The binder covered a patch on a YhcH/YjgK/YiaL family protein from Aeromonas, made up of a short helix, the loop after it and the neighbouring strands. This surface mixed aliphatic side chains with acidic ones. All effects on binding described here were estimated from structural models, and none has been tested by experiment.

Target sequence: MIISDINRLDNLPHLRTVLQDVISIDLINLSSGEHLLEGQDLFLNRVSTTSRKVTGSKSEIHRDYIDIHLLLSGKETLGYCVKPATEAFMSNSAFNNDCELVEELVDEQFLTLNEKQFVIFYPGVWHRPMLTIDKISPIEKVVIKIHKNYIKK

Starting binder: GRRRISLQRIFSMVKKRLGSASLAFKFQRLVKREFSDDDDDDDDGNSVVISEEELESFYKRFVSSL

Modelled complex:
Amino acid sequence: MIISDINRLDNLPHLRTVLQDVISIDLINLSSGEHLLEGQDLFLNRVSTTSRKVTGSKSEIHRDYIDIHLLLSGKETLGYCVKPATEAFMSNSAFNNDCELVEELVDEQFLTLNEKQFVIFYPGVWHRPMLTIDKISPIEKVVIKIHKNYIKK
Amino acid sequence: GRRRISLQRIFSMVKKRLGSASLAFKFQRLVKREFSDDDDDDDDGNSVVISEEELESFYKRFVSSL
């Protein structure tokens, strides 16, 4: 898990080129929904929504894709677990649409993104997006999805 | 002549012409690769220096290769 901003990509040499190219897109003006950039290896979800309270929300985990949550407008709190899921869970779960969901996490912690900030969740890291610790408010964001094998080369 | 054009503008132009974010992204990356100058002090990695004629010629070759 890495927290950074669009002006500090030098700290991320393995992702710098792909992230520079994606943030050069006119992201705020993309329509809501999925946008393929390089087939299934690199795509993004443009999200226009309102934040939510933790109660009743679900946390998510992915097996095959790196998640990059980039805030375009508003303020977003995300829950996460520092401990990765067990290898047994990762191997034995179905991951339909590369996703498993759970409501309750042990030792969940929280971070808050401001505009132009992002957080990277590698496969195996539980996270709960689109939260607020304050008032429910509008969020404009993208979730960049990078297949784990895309950046190995 | 050549002027500094944002990659965002190039992406938007191609997406409007071809209706495809995927093709616009591919073209944007090819333009960045072909026309970036590592010695450019004003280069923030989000623009290229290119003429309209060079850009249109590169675009036509790109479309022909699809």

At the start, the binder's first helix lay along target residues Ser24 to Leu30, while its second faced Asp21, Val22, Ile25 and the strand from Leu36 to Glu38. A binder loop also reached target Ser24. Each round was compared with the parent sequence, meaning the best design up to that point.

## Round 1: both helices

F11Y, S22H, K26L and Q28L together sharply decreased predicted affinity. In the parent, binder Phe11 had rested on target Ile25, while Ser22 and Gln28 hydrogen-bonded to the target backbone and Lys26 had no steady partner. The variant could not be placed reliably, so no single mutation could be blamed.

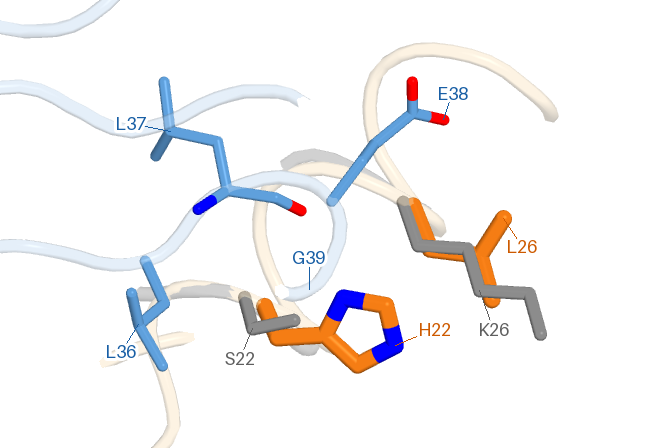
S22H and K26L near target Leu36 to Gly39, with old side chains gray, new ones orange and target residues blue. Each close-up shows one of several predicted models, with close polar atoms joined by dashes; the text counts only contacts that most of the models share.

## Round 2: the second helix

A21P, S22N, F25Y and R29W also brought a large decrease in predicted affinity, leaving the binding mode uncertain. Binder Phe25 had lain among target Val22, Ile25, Leu37 and Leu42, and Arg29 had formed salt bridges with Asp21 and Glu38. Tryptophan cannot supply that charge and proline can disturb a helix, though neither effect was isolated.

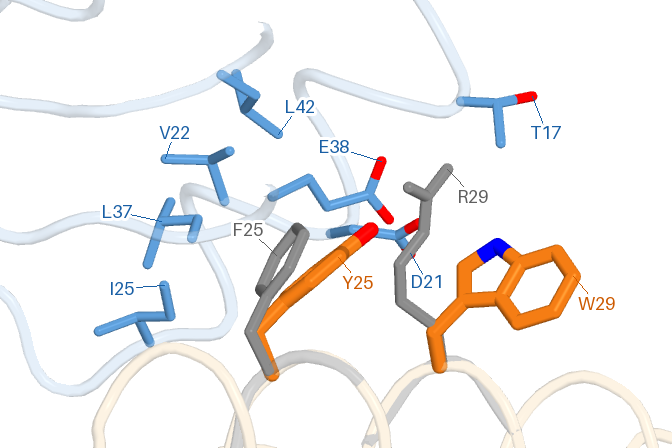
F25Y and R29W overlaid on the parent's pose, near target Asp21, Ile25, Leu37 and Glu38.

## Round 3: position 8

Q8I left predicted affinity essentially unchanged and was not kept. In the first helix, isoleucine still leaned on target Asp26 but lost glutamine's hydrogen bonds to Asp26 and Ser24. Binder Gln28 meanwhile moved its hydrogen bond from Asp21 to Ser24, which may have compensated.

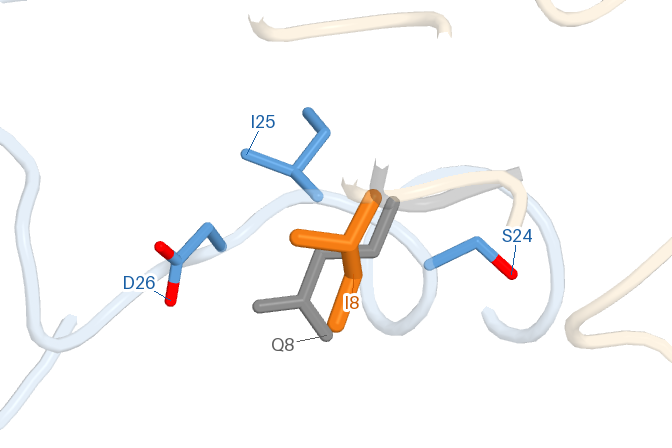
Q8I beside target Ser24, Ile25 and Asp26.

## Round 4: position 32

With K32F, predicted affinity decreased. Binder Lys32, in the second helix, had formed a salt bridge with target Asp21, and the variant had no dependable pose. An uncharged ring was probably a poor substitute beside that carboxylate.

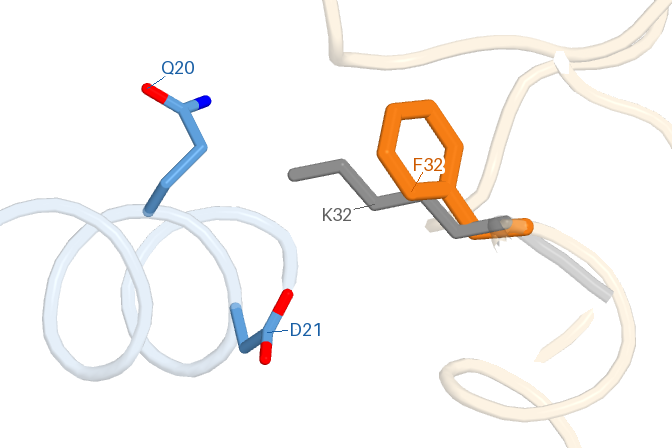
K32F beside target Gln20 and Asp21.

## Round 5: the loop

G45A and N46Y increased predicted affinity, and both entered the parent sequence. Binder Gly45 had only grazed target Ser24, to which Asn46 hydrogen-bonded. Now Ala45 packed against Gln20, and Tyr46 against Gln20 and Ile23. Covering more of the target helix apparently outweighed losing that hydrogen bond and the one from binder Gln28 to Asp21.

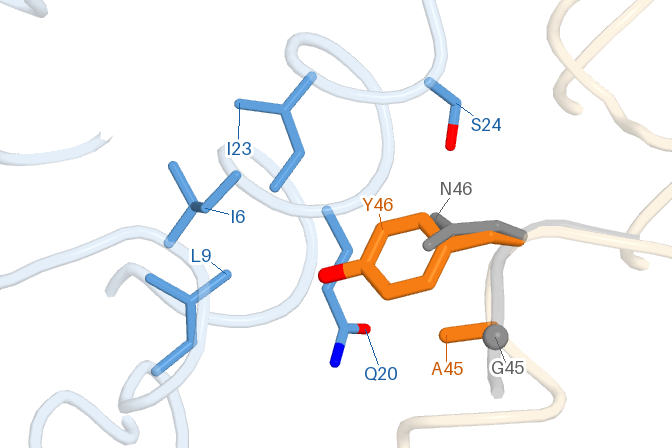
G45A and N46Y near target Gln20, Ile23 and Ser24.

## Round 6: positions 25 and 28

Predicted affinity decreased steeply with F25H and Q28K, and no reliable pose emerged. Binder Gln28 had been making only glancing contact, whereas Phe25 occupied the aliphatic patch. Placing a smaller, more polar histidine there was the likelier cause, although lysine may have contributed.

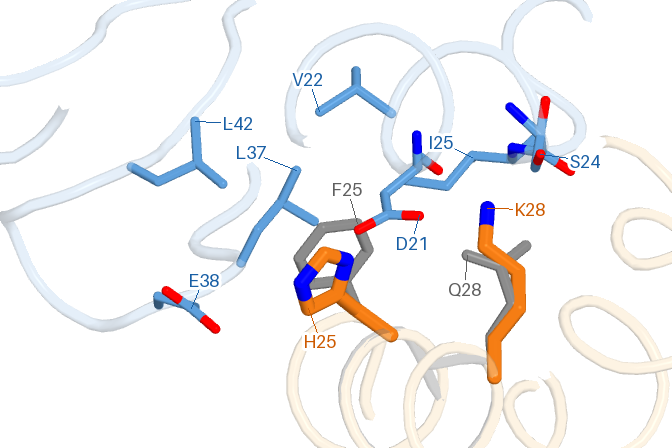
F25H and Q28K overlaid on the parent's pose, near target Asp21, Val22, Ile25 and Leu37.

## Round 7: positions 12 and 46

S12R with Y46L decreased predicted affinity. Arg12, in the binder's first helix, gained a salt bridge to target Asp26, which serine had scarcely reached. However, Leu46 lost tyrosine's packing on Gln20 and Ile23, and Ala45 lost its hold on Gln20. The loop's packing seemed to be worth more than the new charge pair.

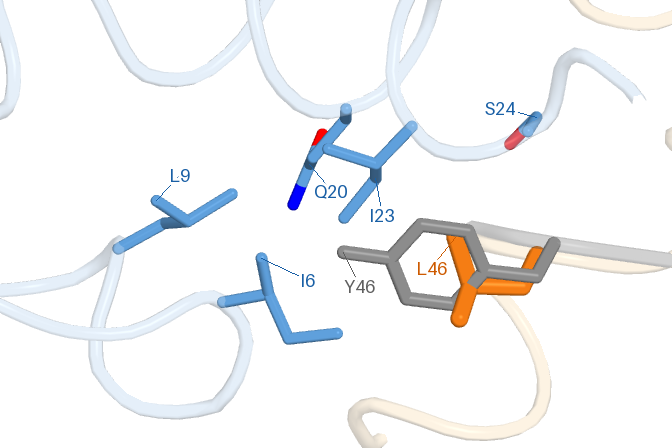
Y46L near target Gln20, Ile23 and Ser24.

## Round 8: position 28

Q28M increased predicted affinity and was carried forward. Where binder Gln28 had merely brushed the target, methionine packed against Asp21 and Ser24. Its flexible, nonpolar side chain probably fitted the helix surface without needing a hydrogen-bond partner.

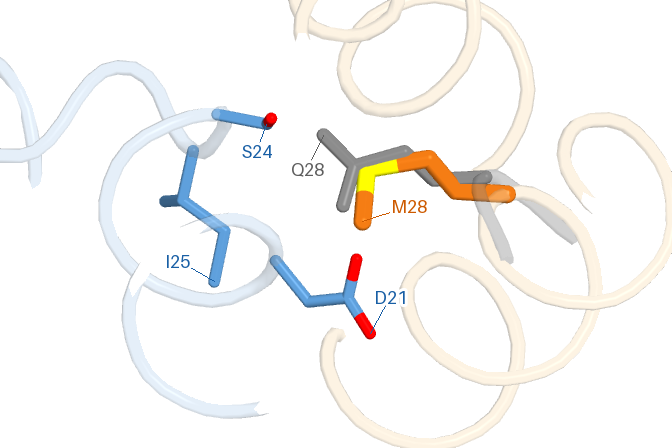
Q28M beside target Asp21, Ser24 and Ile25.

## Round 9: both helices

Combining L7W, F11Q, A21G and R29Q caused a large decrease in predicted affinity and left the pose unresolved. Binder Leu7 and Ala21 had been peripheral, but Phe11 had covered target Ile25, and Arg29 had bridged Asp21 and Glu38 while hydrogen-bonding to Tyr150. Losing either the ring or the charge could have been costly.

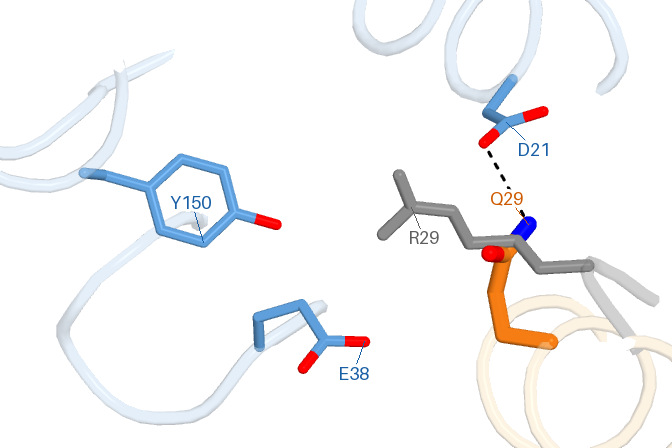
R29Q near target Asp21, Glu38 and Tyr150.

## Round 10: position 25

F25R alone greatly decreased predicted affinity. Phenylalanine had nestled against target Val22, Ile25, Leu37 and Leu42, whereas the arginine variant found no convincing pose. Despite the acids nearby, this site appeared to need a nonpolar group, since burying a charge strips it of water.

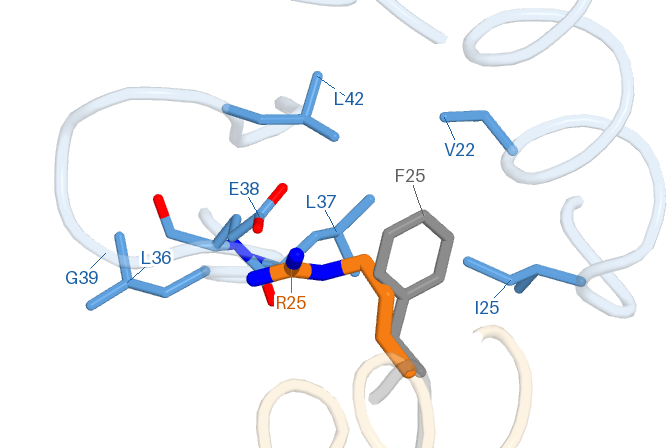
F25R overlaid on the parent's pose, near target Val22, Ile25, Leu37 and Leu42.

## Round 11: positions 28 and 32

M28Q and K32E produced a steep decrease in predicted affinity, again without a trustworthy pose. The first undid methionine's packing, and the second replaced a salt-bridge partner of target Asp21 with a like charge. Earlier parents had tolerated Gln28, so repulsion probably added to the loss.

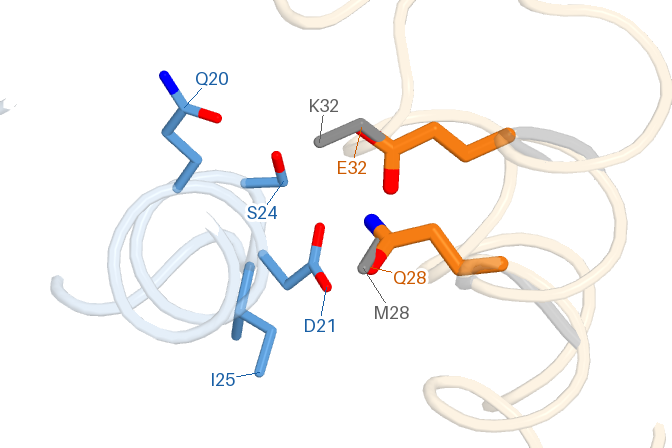
M28Q and K32E overlaid on the parent's pose, near target Gln20, Asp21 and Ser24.

## Round 12: position 39

Predicted affinity held about level with D39L, which was not retained. Neither side chain at this binder loop position engaged the target consistently. Binder Phe25 regained contact with target Glu38, without evident benefit.

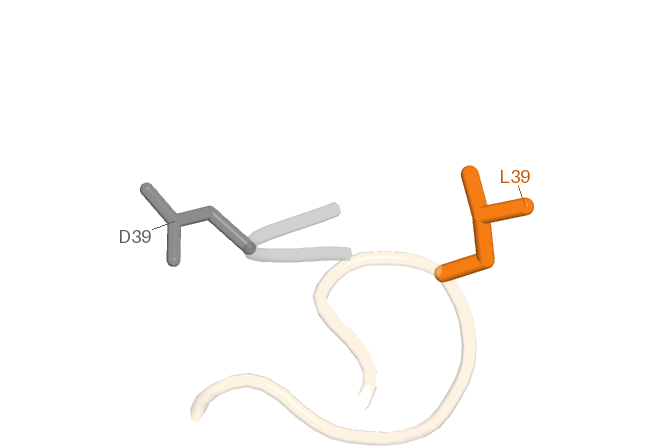
D39L with the parent overlaid on the variant's pose, and no target residue close enough to draw.

## Round 13: positions 6, 8, 15 and 22

S6P, Q8S, K15L and S22Q increased predicted affinity, and all joined the parent sequence. Binder Ser22 had hydrogen-bonded to the backbone of target Leu37; the longer glutamine packed along Leu36 and Leu37 and reached the backbone of Gly39. Ser8 exchanged packing on Asp26 for a backbone-to-backbone hydrogen bond with Ser24. Pro6 and Leu15 made no lasting contact. Positions 8 and 22 therefore offered plausible explanations, but their contributions were not separated.

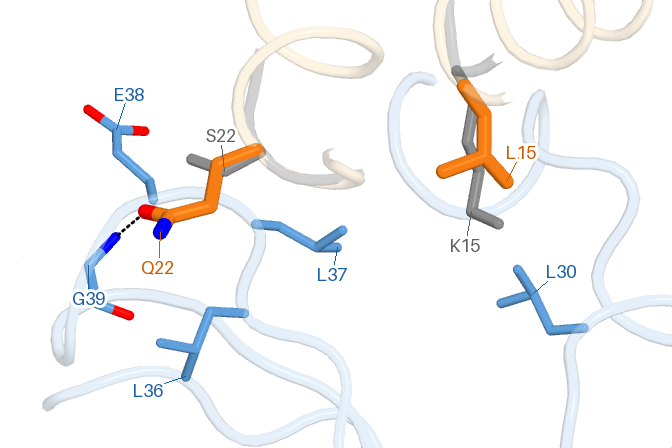
S22Q and K15L near target Leu30 and Leu36 to Gly39.

## Round 14: position 36

S36A made no appreciable difference to predicted affinity and was set aside. This binder loop position had no steady target contact as either serine or alanine.

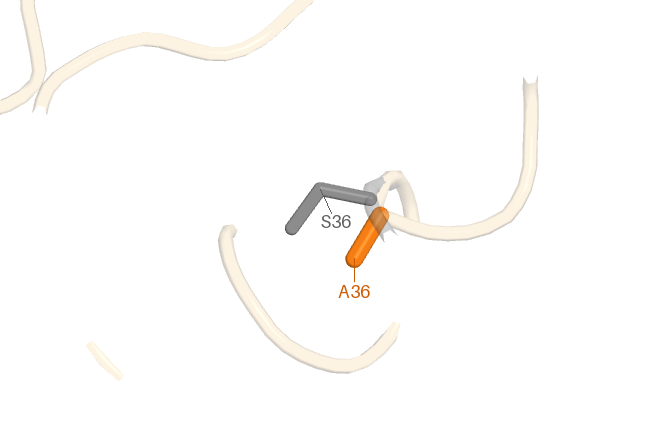
S36A, with no target residue close enough to draw.

## Round 15: positions 7, 11, 25 and 46

L7M, F11I, F25Y and Y46F looked conservative, yet predicted affinity decreased sharply. Binder Ile11 still covered target Ile25, but Tyr25 lost packing on Val22 and Ile25, Phe46 lost Gln20 and Ile23, and Met7 loosened from Ser24. The hydrogen bonds from binder Ser8 and Gln22 also disappeared. A hydroxyl added at position 25 may have suited the aliphatic patch poorly, though the damage was widespread.

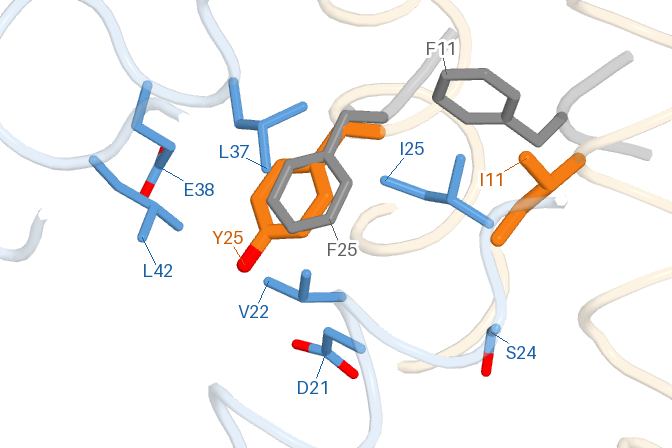
F25Y and F11I near target Val22, Ser24, Ile25 and Leu37.

## Round 16: position 12

S12N led to a large decrease in predicted affinity. Binder Ser12 had only skimmed target Asp26, while Asn12 hydrogen-bonded to Thr49 in a different pose. The contacts did not explain why so small a change moved the binder.

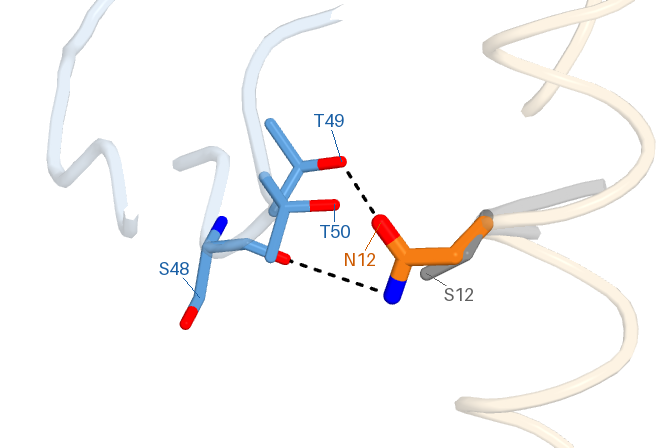
S12N with the parent overlaid on the variant's pose, near target Ser48, Thr49 and Thr50.

## The resulting design

The best design came from round 13 and carried S6P, Q8S, K15L, S22Q, Q28M, G45A and N46Y. Its predicted affinity was far above the starting binder's, and its interface was modelled with confidence.

Final binder: GRRRIPLSRIFSMVLKRLGSAQLAFKFMRLVKREFSDDDDDDDDAYSVVISEEELESFYKRFVSSL

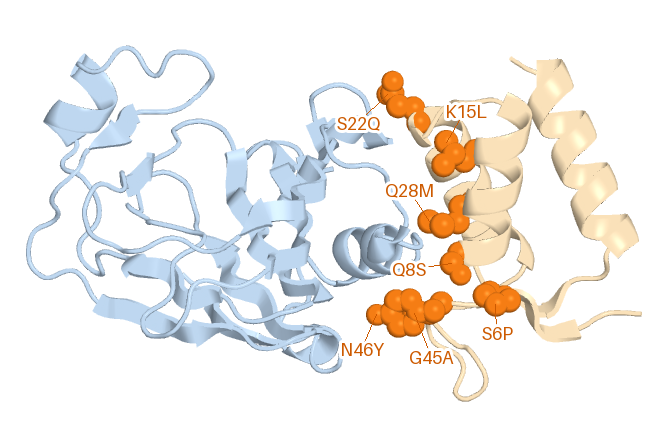
The final complex, with the target pale blue, the binder pale orange and side chains that differ from the start as orange spheres.

The predictions favored a nonpolar ring, Phe25, on the patch formed by target Val22, Ile25, Leu37 and Leu42, with binder Phe11 also covering Ile25. Beside it, positive side chains at binder positions 29 and 32 met target Asp21, with Arg29 also reaching Glu38. Binder Met28 and the Ala45–Tyr46 pair added packing along the target helix. At the edges, binder Ser8 and Gln22 hydrogen-bonded to the target backbone, although they were favored only as part of a group.

The models argued against polar or charged replacements for binder Phe25, removing the positive charges facing target Asp21, and replacing Tyr46 with leucine or phenylalanine, though much of that evidence came from combined mutations. Asparagine at binder position 12 was also disfavored, while changes at loop positions 36 and 39 offered no predicted gain.